Client: The target is a zinc finger CGNR domain-containing protein from Glycomyces.

Target sequence: MAITRPLSGEPLPLDLLDTVWMSNGAPFDMFGVPGALRDWLDGHDLPADAPEAEVREHLTEARESIRAVLQREEGGEARLNAVLAHGTRRLQLFEGRPAAVDEVDDPARLPGWRCAVEFLDLFERKADRIRKCANHECILWYLDTTRNGSRRWHSMETCGNRAKAVRYHQRHA

Starting minibinder: SKKELKKEIAKKLIRIVKRALYKIYYKIVKKLQKKYGKGSPKTAALRRIVTQALANIYHSLRNKIEKYFSKN

The two are predicted to dock like this:
């Protein structure tokens, strides 16, 4: 595969934020690479059968609304709530097992909506552990799972030891 | 391990079912939107019915697949 991400494996809403990273002093959005959006959706067990352009548009909207909330941008709460307003989750018991029925007003919105819902869950439970990498030239987000909340870098080896991300090695490895 | 392999096979089958049902869901909802209008009460009512029906099928198949691989 042509894309090597500088950070992957974070919880879904944070992994979504990390589809954009700094490379050669500018933001690189992996969703602009042919096939990358579909691969990302597949890796997260998210539906990918709607037209790619529609899904990309809505998923990007969700991504940036989450970023706006975390960065405390003016209007971020309203942006996220606008995404959330497109769907509902009904809780049920089905054949003796808990089940949820997610409904969105436009099927192409389902992946982005799911990311926004999971962000609310993560934010409620672990807000103080959602961290932006301390390197000012880095825009990656991670969940600090260390015992004492001491993680400051998305990777000590790449960002803690370097002034900026290794864009070309990451892109071509 | 054999148990880990069975879990992976079950997970893949459930994912295939989920993808197939989502494709059907997408097609039906788009046809409803085209026929009755995206924001119409009729589209919303029929979308809700279709969503629930497909969710029931999904959960039933997921439960059956998980049960099969837990016993075999």

Consultant: The structures here are computed rather than measured, so every effect on binding is a prediction.

Client: What does R19->Y do in the binder's first helix?

Consultant: Predicted binding is essentially unchanged. The arginine forms a salt bridge with target D42, whereas tyrosine hydrogen-bonds to that residue and rests against target P47. The new contacts may roughly offset the lost charge pair. The starting design remains the baseline.

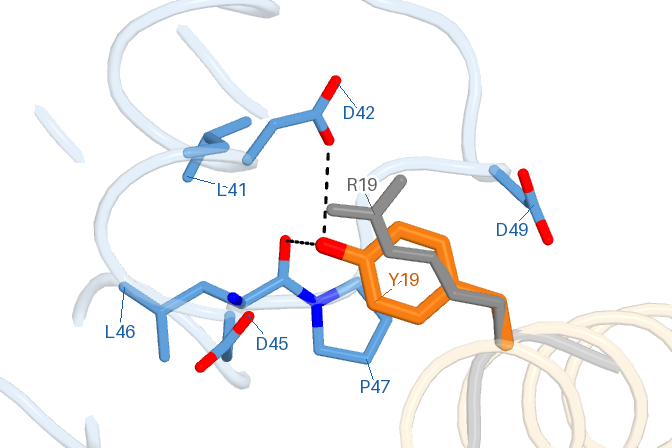
R19->Y near target D42, D45 and P47, with the old side chain in gray, the new one in orange and target residues in blue. In every panel, a dashed line is a polar contact in that particular model; the text follows the consensus of the predictions, so the two can differ.

Client: And E66->H, in the second helix?

Consultant: It ranks about the same, so the baseline stays. The glutamate pairs with target R97, while histidine finds no lasting partner, and binder N63 also stops packing against R97. That salt bridge appears to contribute little.

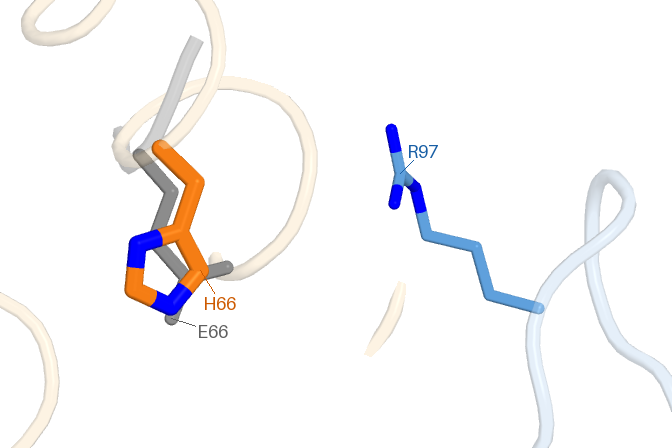
E66->H beside target R97.

Client: What about K30->R, in the first helix?

Consultant: This ranks better and becomes the baseline. The lysine forms salt bridges with target E54 and D106, yet the arginine keeps no steady contact with the target, so its own contacts don't explain the gain. Nearby, binder K23 gains a salt bridge with target D49 and binder Y26 settles against the same aspartate, although binder K18 loses its pairing with target D45. A small adjustment in how the helix sits may be responsible.

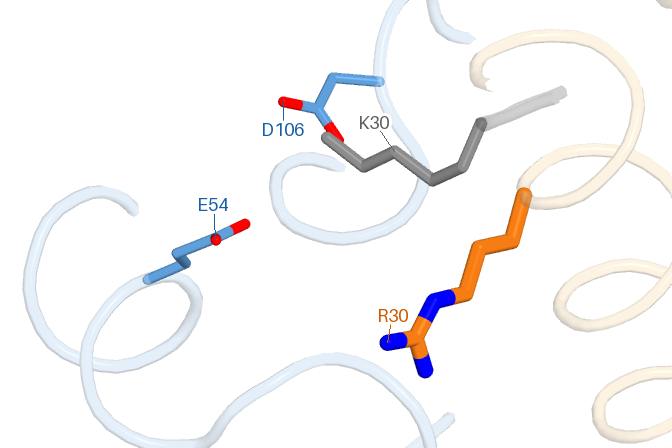
K30->R with target E54 and D106.

Client: How does Y26->R/S60->N fare, with a substitution in each helix?

Consultant: The pair is far less likely to bind, by the model, and is dropped. In the baseline, binder Y26 lies against target D49, A50, P51 and P107, and binder S60 touches target F94. The variant cannot be placed reliably on the target, so there are no new contacts to interpret. Losing the broad aromatic ring is a plausible cause, but this trial cannot separate the substitutions.

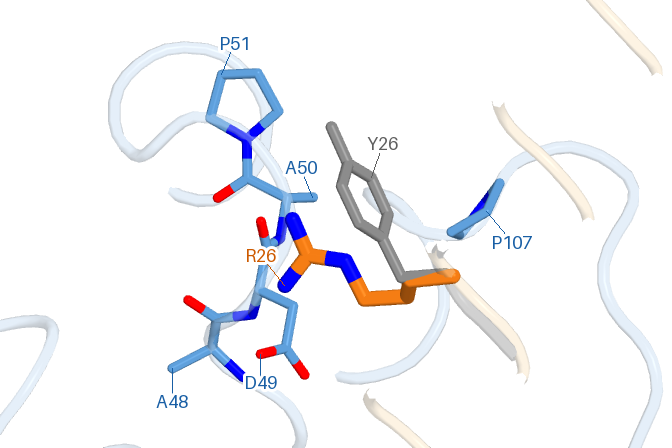
Y26->R near target D49, A50, P51 and P107, with the variant overlaid on the earlier design's pose.

Client: What happens with T51->R in the second helix?

Consultant: Predicted binding is sharply reduced, and T51 stays. The threonine packs against E103 on a target strand. Arginine instead lies against target V101 and hydrogen-bonds to the backbone of D102. Elsewhere, binder K23 and Y26 lose contacts with target D49, and binder K38 no longer packs against target D106. I infer that the long side chain disturbs the overall fit, at a cost its new hydrogen bond cannot repay.

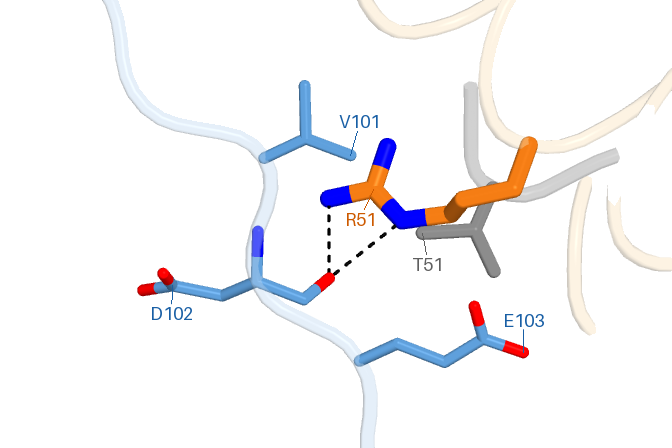
T51->R beside target V101, D102 and E103.

Client: What does Y26->H do?

Consultant: It ranks far worse and is not kept. Histidine still touches target A50 and P107 but no longer reaches D49 or P51, and binder K23 loses its salt bridge with D49. Proline rings often pack well against aromatic faces, and the smaller, more polar histidine probably covers this patch less effectively than tyrosine.

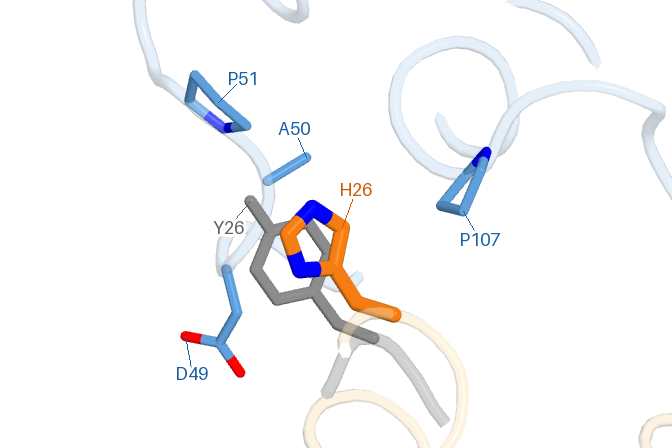
Y26->H among target D49, A50, P51 and P107.

Client: And Y26->R/R47->L?

Consultant: By the model, this variant is much less likely to bind, so the baseline holds. Arginine at binder position 26 touches target D49, A50 and P107 and hydrogen-bonds to the D49 backbone, but misses P51. In the second helix, binder R47 normally forms a salt bridge with target E103, hydrogen-bonds to the V104 backbone and packs against D105. Leucine only grazes E103. Binder K23 and K38 also lose their salt bridges. Either substitution could be costly, since one removes an aromatic ring and the other a positive charge facing an acidic stretch.

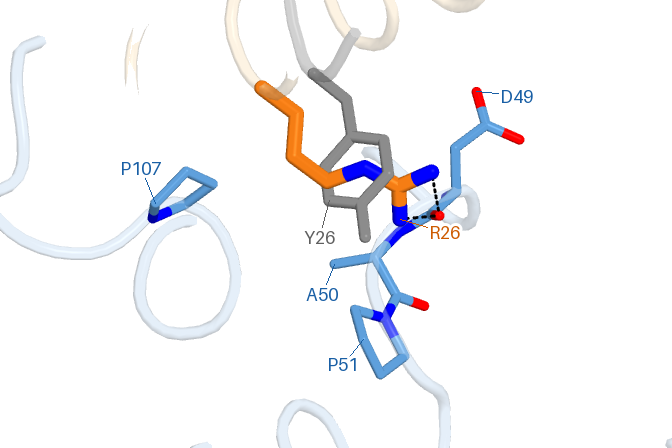
Y26->R with target D49, A50, P51 and P107.

Client: How about R19->K?

Consultant: The ranking hardly moves, and the baseline keeps its arginine. There, binder R19 hydrogen-bonds to the backbone of target D42 and pairs with D45, while lysine merely brushes D42. As with the tyrosine trial, this suggests that a salt bridge from this position is dispensable.

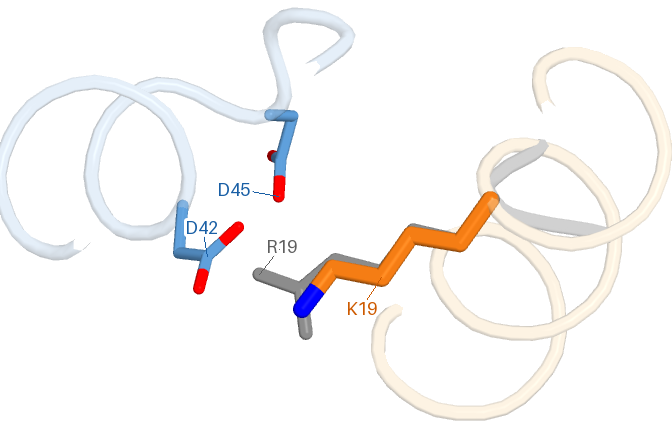
R19->K near target D42 and D45.

Client: What comes of A44->M/N63->I, both in the second helix?

Consultant: Predicted binding is reduced, so neither is carried forward. Binder position 44 makes only glancing contact with target E103, as alanine or methionine. At binder position 63, isoleucine packs against target F94 and R97 but cannot make the asparagine's hydrogen bond to R97. That lost polar contact may matter, though the methionine could share the blame.

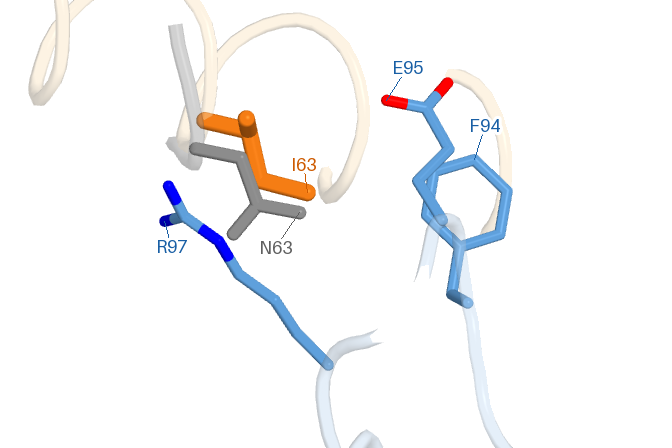
N63->I with target F94, E95 and R97.

Client: What about H59->Y, in the same helix?

Consultant: The design is more likely to bind, by the model, and becomes the baseline. Both side chains pack against target F94 and A99, and the hydrogen bond to the A100 backbone persists. The only addition brings binder R62 near target R97, an unpromising meeting of like charges. The contacts alone don't account for the gain, but the larger ring may cover this nonpolar surface more fully.

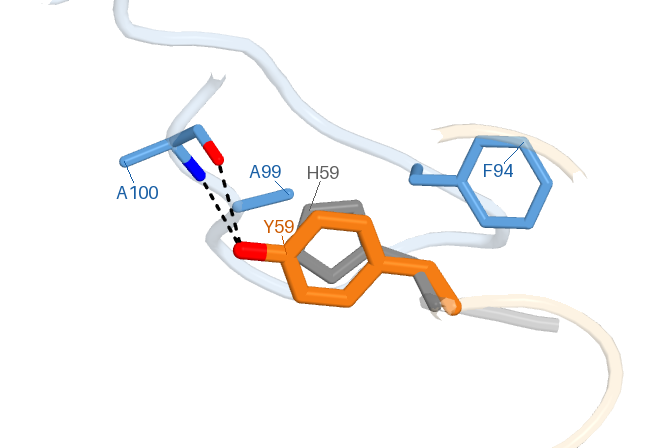
H59->Y against target F94, A99 and A100.

Client: How does T51->L/S60->N compare?

Consultant: It ranks worse and is set aside. Leucine keeps the threonine's contact with target E103 and adds V101. Asparagine keeps the serine's contact with target F94 and adds a hydrogen bond to E95. However, binder N63 loses its own bond to E95, binder Y25 leaves target P107, and binder Y26 leaves target P51. Extra bulk at position 51 may again unsettle the first helix, but S60->N could also contribute.

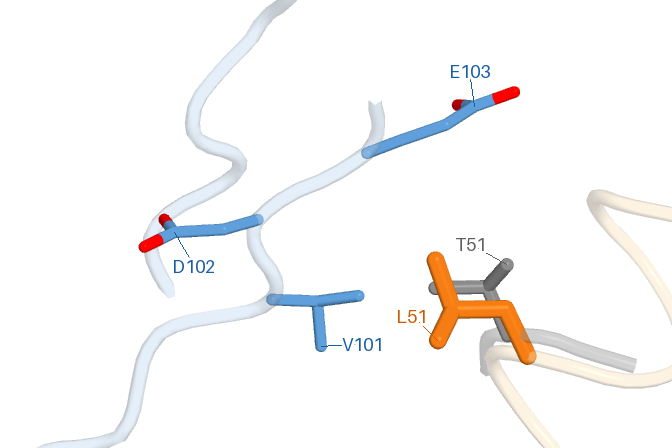
T51->L beside target V101, D102 and E103.

Client: And E8->K, early in the first helix?

Consultant: Predicted binding stays about level, as does the baseline. Neither side chain makes a lasting contact with the target, which probably explains why reversing the charge matters so little.

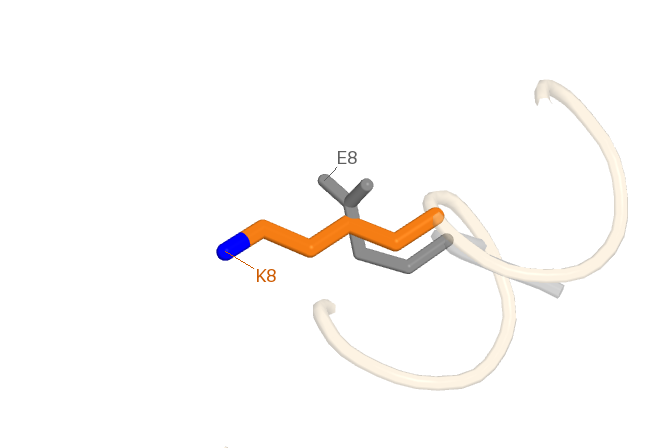
E8->K, with no target residue close enough to be drawn.

Client: What does R19->M/Q33->W do in that helix?

Consultant: Predicted binding is improved, and both substitutions enter the baseline. Methionine gives up the arginine's polar bonds to target D42 and D45 and simply packs against D45. At binder position 33, glutamine only skims target D105, D106 and P107, whereas tryptophan packs against D106 and P107. Binder Q52 also loses a hydrogen bond to target R90. A broad ring against proline is an appealing explanation, especially as earlier changes at position 19 are neutral, but neither substitution is tested alone.

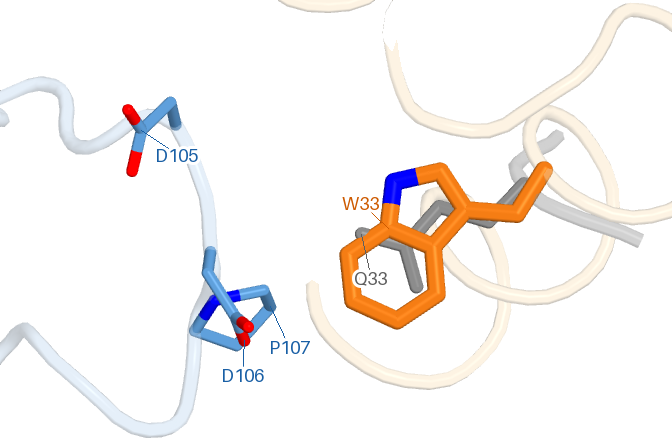
Q33->W near target D105, D106 and P107.

Client: What about K23->R?

Consultant: It ranks about the same, so K23 stays. In this baseline the lysine packs against target D49, and arginine does likewise while adding a salt bridge. A charge pair exposed to water often yields little net benefit, which may be the case here.

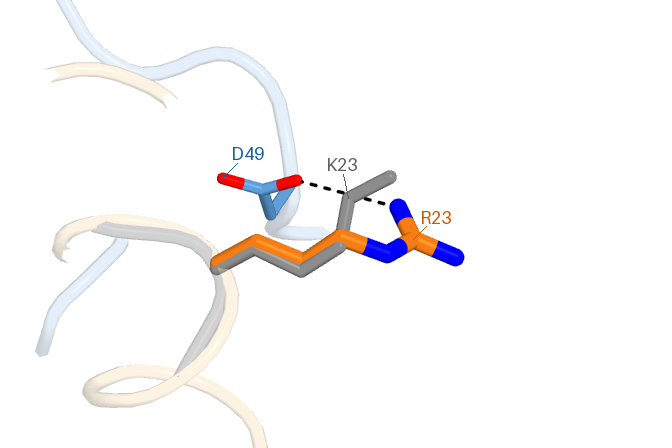
K23->R beside target D49.

Client: How does Y26->H fare on this baseline?

Consultant: It ranks worse, and the tyrosine is retained. Histidine again keeps target A50 and P107 while losing D49 and P51. Binder R30 gains a salt bridge with target E54, but binder Y22 loses a hydrogen bond to target R114 and binder K38 stops packing against target D106. The penalty is milder than before, perhaps because the intervening substitutions provide other support.

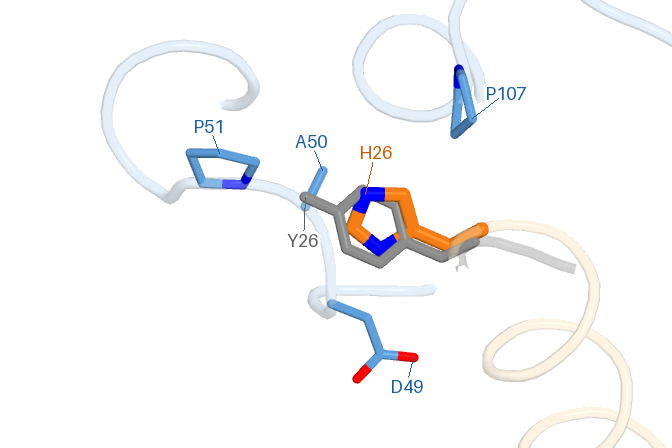
Y26->H with target D49, A50, P51 and P107.

Client: Which design comes out best overall?

Consultant: The one carrying R19->M/K30->R/Q33->W/H59->Y. It ranks far better than the start, and its interface is predicted with confidence.

Final sequence: SKKELKKEIAKKLIRIVKMALYKIYYKIVRKLWKKYGKGSPKTAALRRIVTQALANIYYSLRNKIEKYFSKN

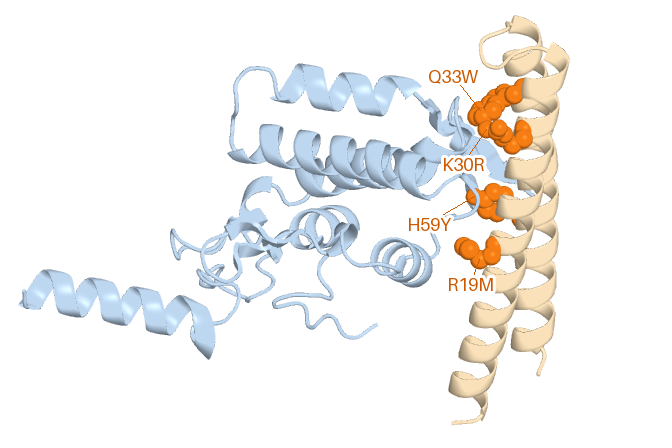
The final complex, with the target in pale blue, the binder in pale orange and side chains that differ from the start as orange spheres.

Client: So what does this target want from a binder?

Consultant: The predictions favor aromatic rings over its prolines and nonpolar strand surface. In the binder's first helix, Y22 covers target P47 and L110, Y26 spans target P51 and P107, and Y25, V29 and W33 also gather around P107. Y26 has the clearest support, since every variant replacing it ranks lower. In the second helix, tyrosine is preferred to histidine at position 59, against target F94 and A99, and compact threonine appears to suit position 51.

Around this packing, the favored design keeps positive binder residues R15, K38 and R47 facing target D45, D106 and E103, respectively, and polar N63 bonding to target E95 and R97, though none is tested alone. Binder positions 8, 19, 23 and 66 tolerate the single changes tried, and position 30 does better with arginine than lysine despite losing its salt bridges. The predictions argue against shrinking the ring at 26, placing a long side chain at 51, or pursuing extra salt bridges and hydrogen bonds at the expense of the packing across both helices.